# Fitting a nanobody to a chagasin domain

A surface that mixes acidic side chains, nonpolar groups and loop backbone poses a chemical problem: a binder must cover the oily parts without stranding polar groups away from water. The target here presented such a surface. It was a proteinase inhibitor I42 chagasin domain-containing protein from Francisella, or possibly one domain of it.

Target sequence: MRKLLLMFVILPLFGYASMTQKDFKGVYADPIVLSEKQHTFNIDLPVDSTEGYKWFLVSPEYGYVNAISFKHDSIDVENSKWGGVDHFKFKTKPEFEDVPQKIVLRFECFQPFKKNVKPLVKKVVILSN

Starting nanobody (VHH): QVKLEESGGGLVQAGGSLRLSCAASGRTISDYSMGWFRQTPGKERELVAAILWLGGSTHYADSVKGRFTISRDNAKSTVYLQMNSLKPEDTAVYYCAARYYSSLKDYWGPGTQVTVSS

Computed backbone of the complex, before any changes:
Amino acid sequence: MRKLLLMFVILPLFGYASMTQKDFKGVYADPIVLSEKQHTFNIDLPVDSTEGYKWFLVSPEYGYVNAISFKHDSIDVENSKWGGVDHFKFKTKPEFEDVPQKIVLRFECFQPFKKNVKPLVKKVVILSN
Amino acid sequence: QVKLEESGGGLVQAGGSLRLSCAASGRTISDYSMGWFRQTPGKERELVAAILWLGGSTHYADSVKGRFTISRDNAKSTVYLQMNSLKPEDTAVYYCAARYYSSLKDYWGPGTQVTVSS
């Protein structure tokens, strides 16, 4: 029994990698600046989809924006798609559009089935006009 | 901006081996997902092998699994494609490609011809 368990553990180690916080220091380092006629925006966050990582929006700012769609884009070699991106789409509300404002959206990335993993954090600044 | 240049293409007999190299300049490749695409005349480019930015996980088209190996050397800013057991259907122009981890934009080399004779 112990020998069979060691064989199964070896398989999960191939291709395994951990995302780190410093890997994201350049991701949305500058604010997203919305134009006066812009009512939607996207936030595309790189992710290692092969290791079960996924981004979650944790401070959604519902007073100002609605998250309207999400897509976890895995690598798909047979369709020549790189993948490795979580796509969020947002729609602004009049409360955000009517005067120049700043909001901060907080995202956390973690493996939802893995215990005691400190999440990776990304804060994205959005400026309205 | 990363600039990519492929080398190692050429003519090889079926069953033979060839190693492609992709030299990157301008930035380190540790921040990029790297891939090899190939294209035959009249067809779209197809992804053959990729090594992802985070953790170096590798992915292959079914047509090349067990025959091709992608690897990278971040210190030399170079990506490799080891091609073994080559078949005439592997004949194509091979392109090195890179995607920066915080961007959806791809960067491409000029390509290198691989010709596998029967």

Structures and outcomes alike were computed, not measured, so each effect on binding reflects how favorable a modelled interface looked. Numbering runs sequentially along each chain, without an antibody scheme.

At the start, the binder's S33, F37, A97, R99 and D106 surrounded the target's W82. Binder W53 and L54 in CDR2 lay near target M19 and D23, while Y101 in CDR3 met target D23, V27 and P46. Each variant was built from the best design so far and compared with it.

## Around the target's W82 and D48

The first variant changed R to K at position 99, in CDR3, and its predicted interface was likely better than the starting one. Both side chains rested against target W82. Elsewhere, binder L54 gained contact with target V47, and binder Y101 with target Y28. Lysine's smaller charged tip may have let the neighboring loops settle differently. K99 was carried forward.

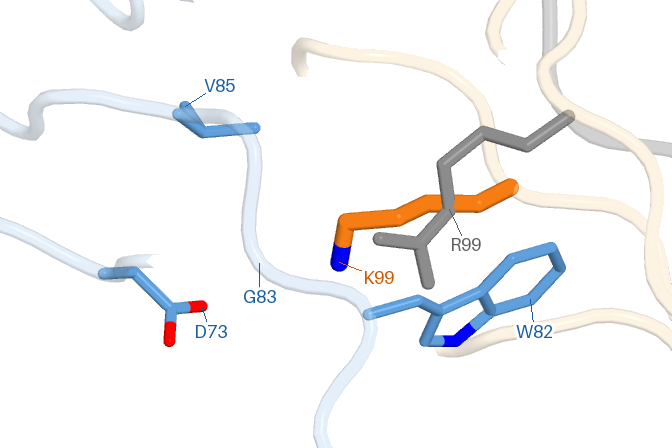
R to K at position 99 beside target W82 and G83, with the old side chain gray, the new one orange and target residues blue, as in all close-ups. The close-ups each come from a single predicted structure, whose polar contacts are dashed; the description keeps to bonds found in a majority of the models.

Next came S to N at position 57, in CDR2, with S to N at position 102, in CDR3. The prediction was poorer binding. Both serines had only grazed the target, whereas N57 reached target Y16 and hydrogen-bonded to D48, and N102 met target D44. Binder Y101 lost its hydrogen bond to the backbone of target Y28. The new contacts did not add up to a gain, and neither edit could be blamed individually.

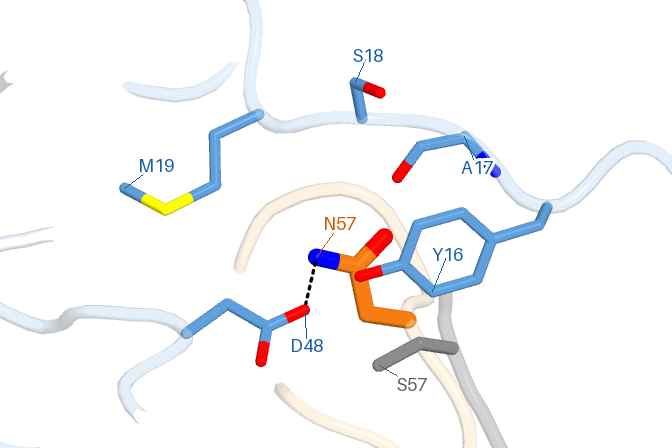
S to N at position 57, with target Y16, A17 and D48.

Carrying G to D at position 35, in CDR1, the binder was expected to attach far less firmly. G35 had sat at the very edge of target W82, and with aspartate no reliable complex emerged. Glycine probably left room for the indole ring, where a carboxylate would be both crowded and poorly solvated.

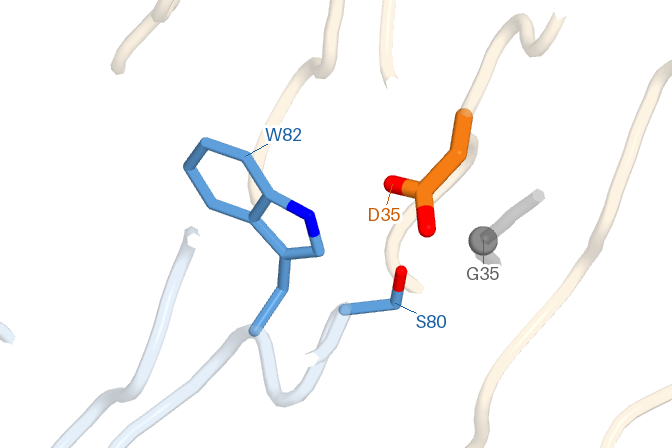
G to D at position 35, with target S80 and W82.

## CDR3 and the target's V27, Y28 and P46

With Y to F at position 101, the modelled interface was about as good as that of the best design so far. Phenylalanine kept the contacts with target V27, Y28 and P46, added D44, and gave up the hydrogen bond to the Y28 backbone. The ring therefore seemed to matter more than the hydroxyl. Y101 stayed.

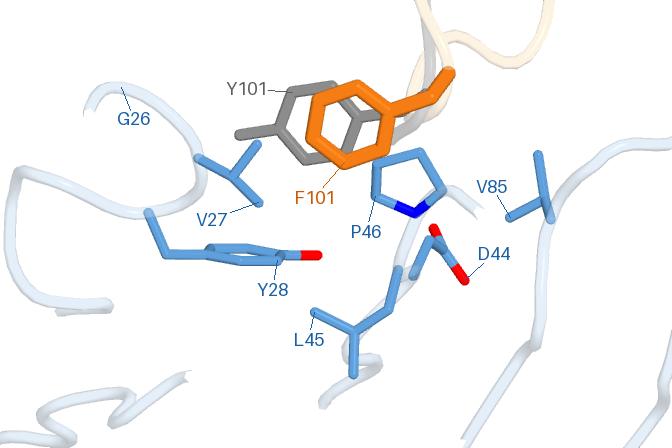
Y to F at position 101, with target V27, Y28, D44 and P46.

Another variant combined D to T at position 31, L to F at position 52, S to N at position 57 and Y to R at position 101. Predicted binding was much poorer, and the binder could not be placed with confidence. D31 had made no lasting contact, L52 had brushed target I75 and W82, and S57 had brushed A17 and D48. Trading a well-packed ring at 101 for a charge was a plausible cause, though the four edits could not be separated.

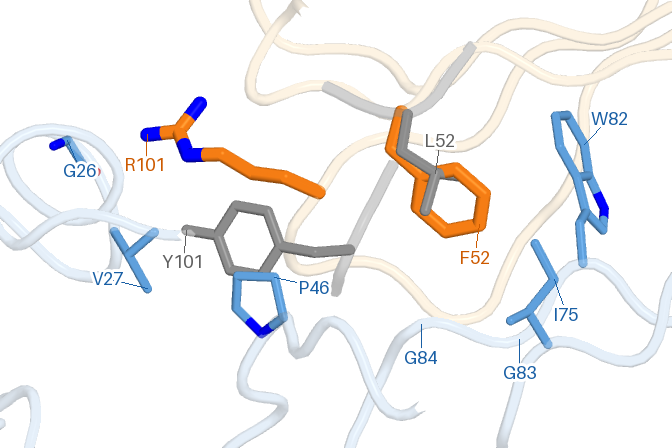
Y to R at position 101 and L to F at position 52, laid onto the earlier pose, with target V27, P46, I75 and W82.

With K to R at position 99 and Y to W at position 101, the binder was predicted to hold less firmly. R99 stayed on target W82 and hydrogen-bonded to the G83 backbone, but W101 lay against target M19, D23 and F24, away from tyrosine's former partners. Binder W53 lost target V27, and L54 lost V47. The larger ring may not have fitted the old site, although the arginine could have contributed. Neither edit was kept.

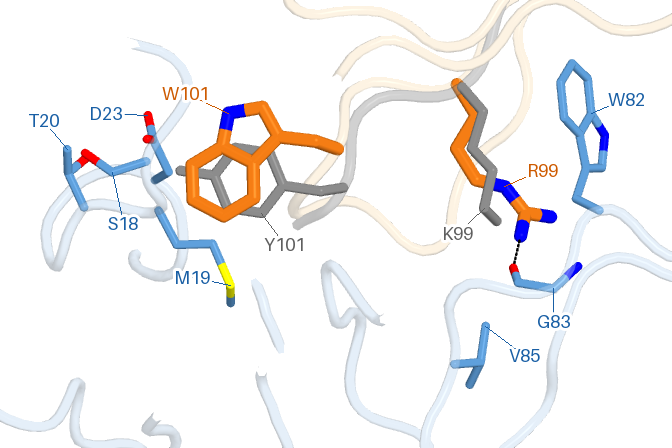
Y to W at position 101 and K to R at position 99, with the old binder laid onto the new pose, beside target M19, D23 and W82.

## CDR2 and the target's M19, F24 and D48

S to P at position 57 gave a computed interface roughly equal to that of the best design so far. Proline sat against target D48, which serine had only skimmed, while binder W53 gained target F24 and Y101 gained D44. The loop apparently tolerated proline's restricted backbone without profiting from it, and S57 remained.

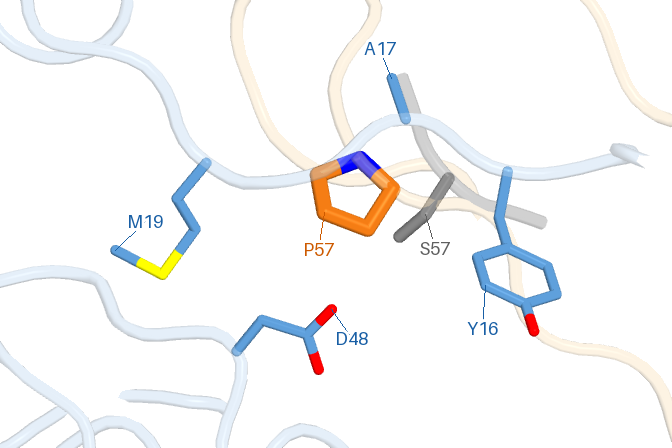
S to P at position 57, with target A17, M19 and D48.

For W to F at position 53 together with L to G at position 54, the forecast was improved binding. W53 had covered target V27 and P46, while L54 had covered M19, D23, F24, P46 and V47. Afterwards F53 alone reached M19, D23, F24, V27 and P46, and G54 just grazed D23. Binder K99 also gained target G83.

Removing the leucine probably made room for one ring to fill this largely nonpolar patch. The edits were not tested apart, and both were carried forward.

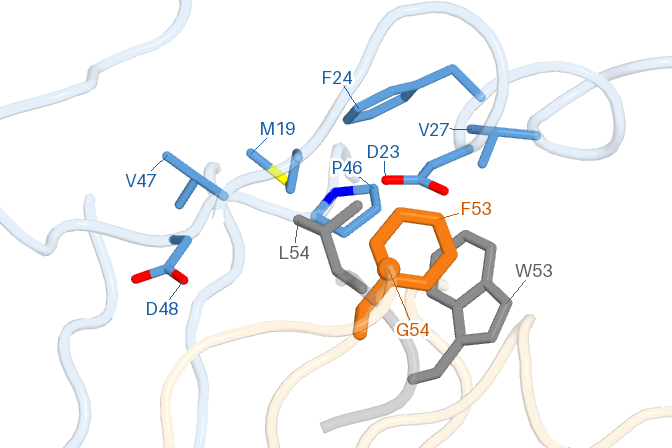
W to F at position 53 and L to G at position 54, with target M19, D23, F24, V27 and P46.

## The 52 to 57 loop and the base of CDR3

Carrying K to R at position 99 alone, the binder was expected to attach less firmly. Arginine kept the contact with target W82 and hydrogen-bonded to its backbone, but lost lysine's contact with G83. As in the first variant, lysine was favored when this was the only difference, so it stayed.

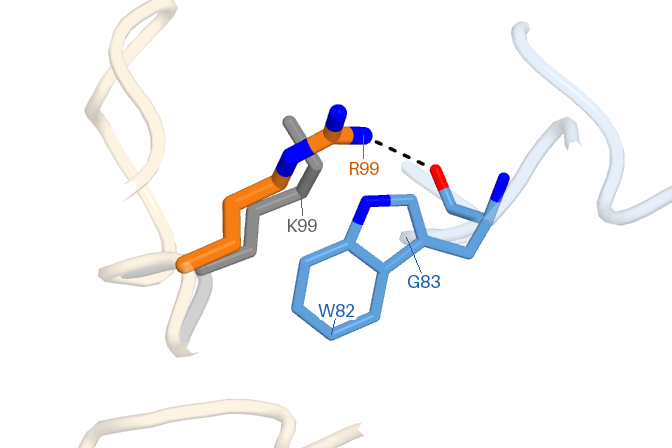
K to R at position 99, with target W82 and G83.

The next variant joined L to G at position 52, S to N at position 57, K to R at position 99 and S to N at position 102. Its predicted interface was far worse, with no dependable binding arrangement. By this stage S57 had been hydrogen-bonding to target D48, and L52 had lightly touched V47, D48, I75 and G83. Glycine may have left a gap or loosened CDR2, but the other three edits had already appeared in weaker variants.

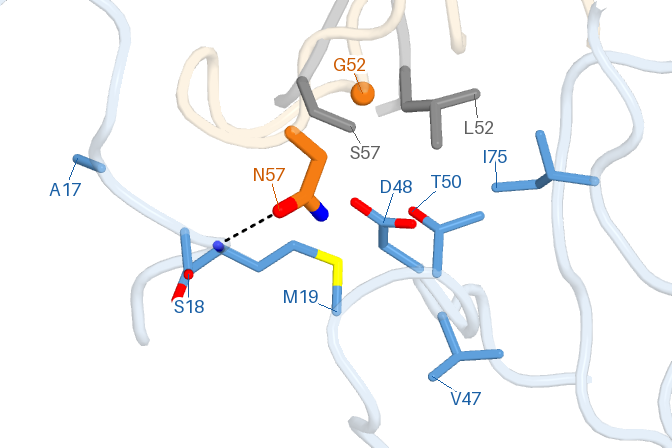
S to N at position 57 and L to G at position 52, with target V47, D48 and I75.

A to I at position 98, in CDR3, led to poorer predicted binding. Neither residue made more than glancing contact with target W82. Binder Y101, however, lost target V27 and Y28, including the backbone hydrogen bond, and met V85 instead, while binder L104 gained D44. Extra bulk at the base of CDR3 probably shifted the loop and drew its ring off the patch. A98 was retained.

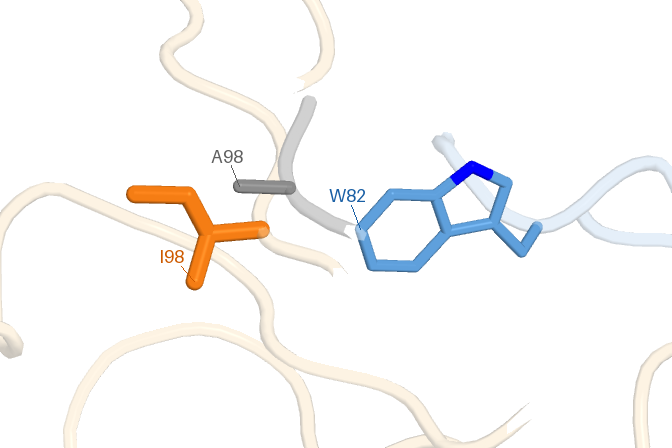
A to I at position 98, with target W82.

With G to I at position 35, G to D at position 54, S to V at position 57 and H to L at position 59, the binder was predicted to attach much less firmly. No trustworthy complex was obtained. H59 had rested on target I75, and valine could not reproduce the hydrogen bond from S57 to target D48. Isoleucine may have crowded target W82, and D54 may have been repelled by target D23, but no single cause was isolated.

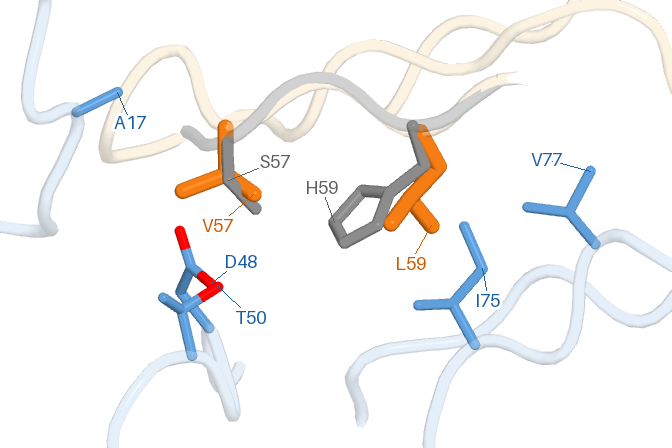
H to L at position 59 and S to V at position 57, laid onto the earlier pose, with target D48, I75 and V77.

S to R at position 57 with A to M at position 98 gave a predicted interface likely worse than that of the best design so far. In place of serine's hydrogen bond, R57 formed salt bridges with target D48 and E51, hydrogen-bonded to the A17 backbone and touched Y16. M98, like alanine, stayed marginal to target W82. Despite small gains elsewhere, binder F53 lost target V27 and Y101 lost Y28. This echoed the isoleucine variant, suggesting that bulk at 98 disturbed packing that salt bridges could not replace.

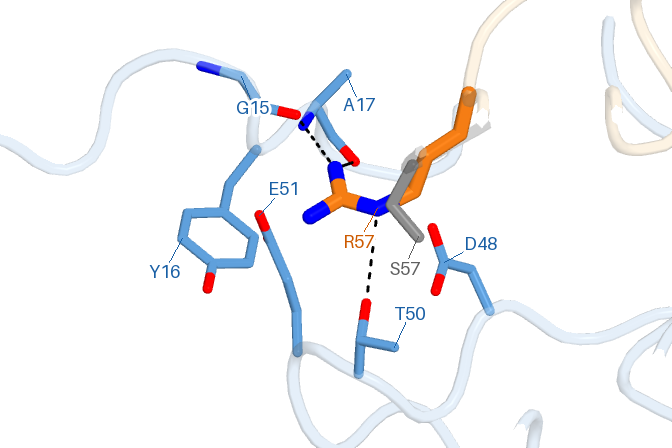
S to R at position 57, with target Y16, A17, D48 and E51.

## The target's 82 to 84 loop and its surroundings

One variant combined L to E at position 52, S to P at position 57, K to R at position 99 and Y to F at position 101. The computed outcome was improved binding. Where leucine had made only faint contacts, E52 lay against target I75 and G83 and hydrogen-bonded to the backbone of G83 and G84. P57 exchanged serine's hydrogen bond for packing on target S18, M19 and D48, and F101 covered V27, Y28, D44 and P46. R99 left target G83 and bonded to the W82 backbone. Binder H59 gained target V77 and S102 gained D44, while D106 lost W82.

A carboxylate suits exposed backbone NH groups, and the other three edits had been neutral or unfavorable alone. E52 was thus a plausible source of the gain, but it was never tested by itself. All four edits were carried forward.

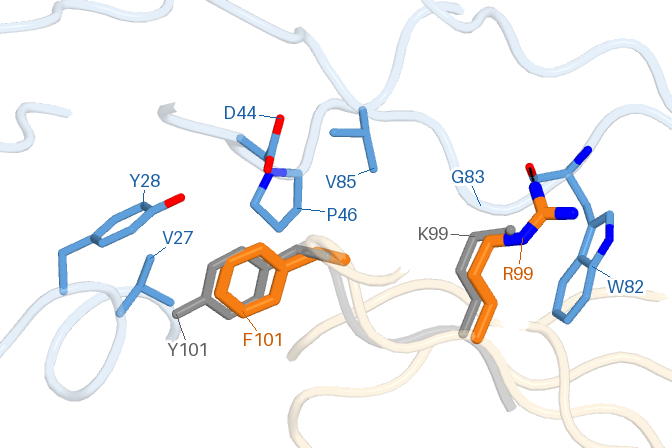
Y to F at position 101 and K to R at position 99, with target V27, Y28, P46 and W82.

Carrying S to T at position 33, in CDR1, the binder was expected to attach far less firmly. Serine had lain directly against target W82, and threonine yielded no credible placement of the binder. One added methyl group may have been too much for so close a fit. S33 stayed.

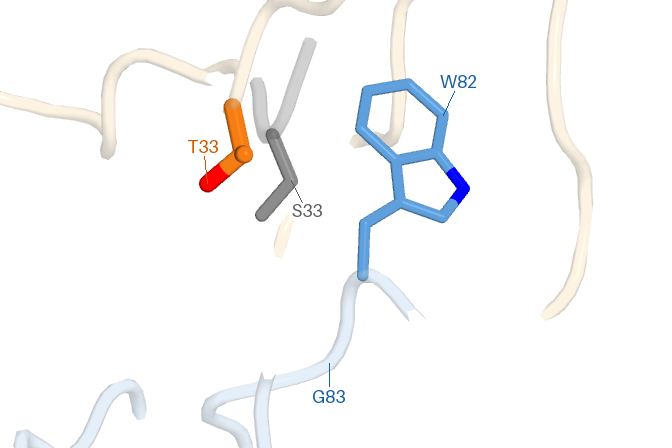
S to T at position 33, with target W82 and G83.

A further variant brought together G to S at position 54, P to S at position 57, Y to R at position 100 and F to Y at position 101. Its modelled interface was far worse. R100 formed a salt bridge with target D23, where tyrosine had made no lasting contact, and S54 met target Y16. But S57 lost proline's contacts, Y101 moved to target M19, D23 and F24, hydrogen-bonding to D23, and binder E52 lost I75 and both backbone bonds. Since serine at 57 and tyrosine at 101 had served earlier, the edits at 54 and 100 were the likelier, though unproven, causes of this rearrangement.

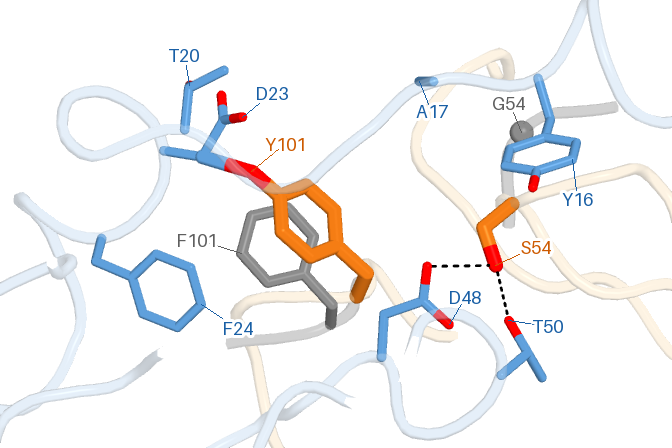
F to Y at position 101 and G to S at position 54, with the old binder laid onto the new pose, beside target Y16, D23 and F24.

## What the target asks of a binder

The best design overall carried E52, F53, G54, P57 and F101, with position 99 back at its original arginine. Its predicted interface was confident and far better than the starting one.

Final sequence: QVKLEESGGGLVQAGGSLRLSCAASGRTISDYSMGWFRQTPGKERELVAAIEFGGGPTHYADSVKGRFTISRDNAKSTVYLQMNSLKPEDTAVYYCAARYFSSLKDYWGPGTQVTVSS

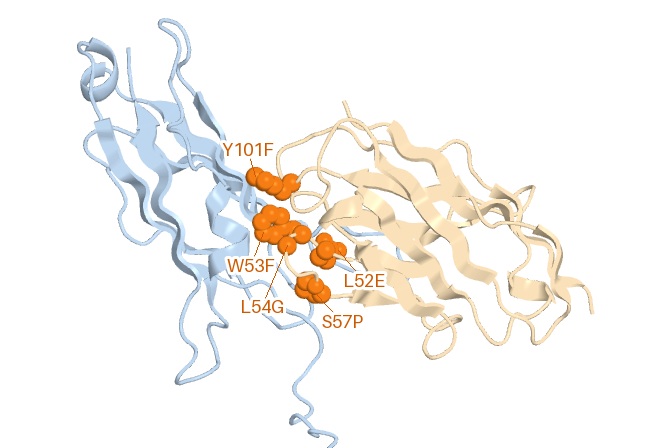
The final complex, with the target pale blue, the binder pale orange and side chains that differ from the start as orange spheres.

The predictions favored a close enclosure for target W82, formed by binder S33, F37, L47, A97 and R99, with glycine kept at 35. Lysine was preferred at 99 in direct comparisons, although arginine served in the final combination. Binder L47 and D62, never edited, made backbone hydrogen bonds with target S80 and E78, and H59 covered T50, I75 and V77.

They also favored two aromatic rings: phenylalanine at 53, beside glycine at 54, over target M19, F24, V27 and P46, and phenylalanine or tyrosine at 101 over V27, Y28 and P46. The best combination added glutamate at 52 for the backbone of target G83 and G84, and proline at 57 against S18, M19 and D48.

The predictions argued against added bulk at 33 and 98 or aspartate at 35 and, less directly, against tryptophan or arginine at 101. New salt bridges to the target's acidic residues did not rescue variants in which the rings had lost their usual partners.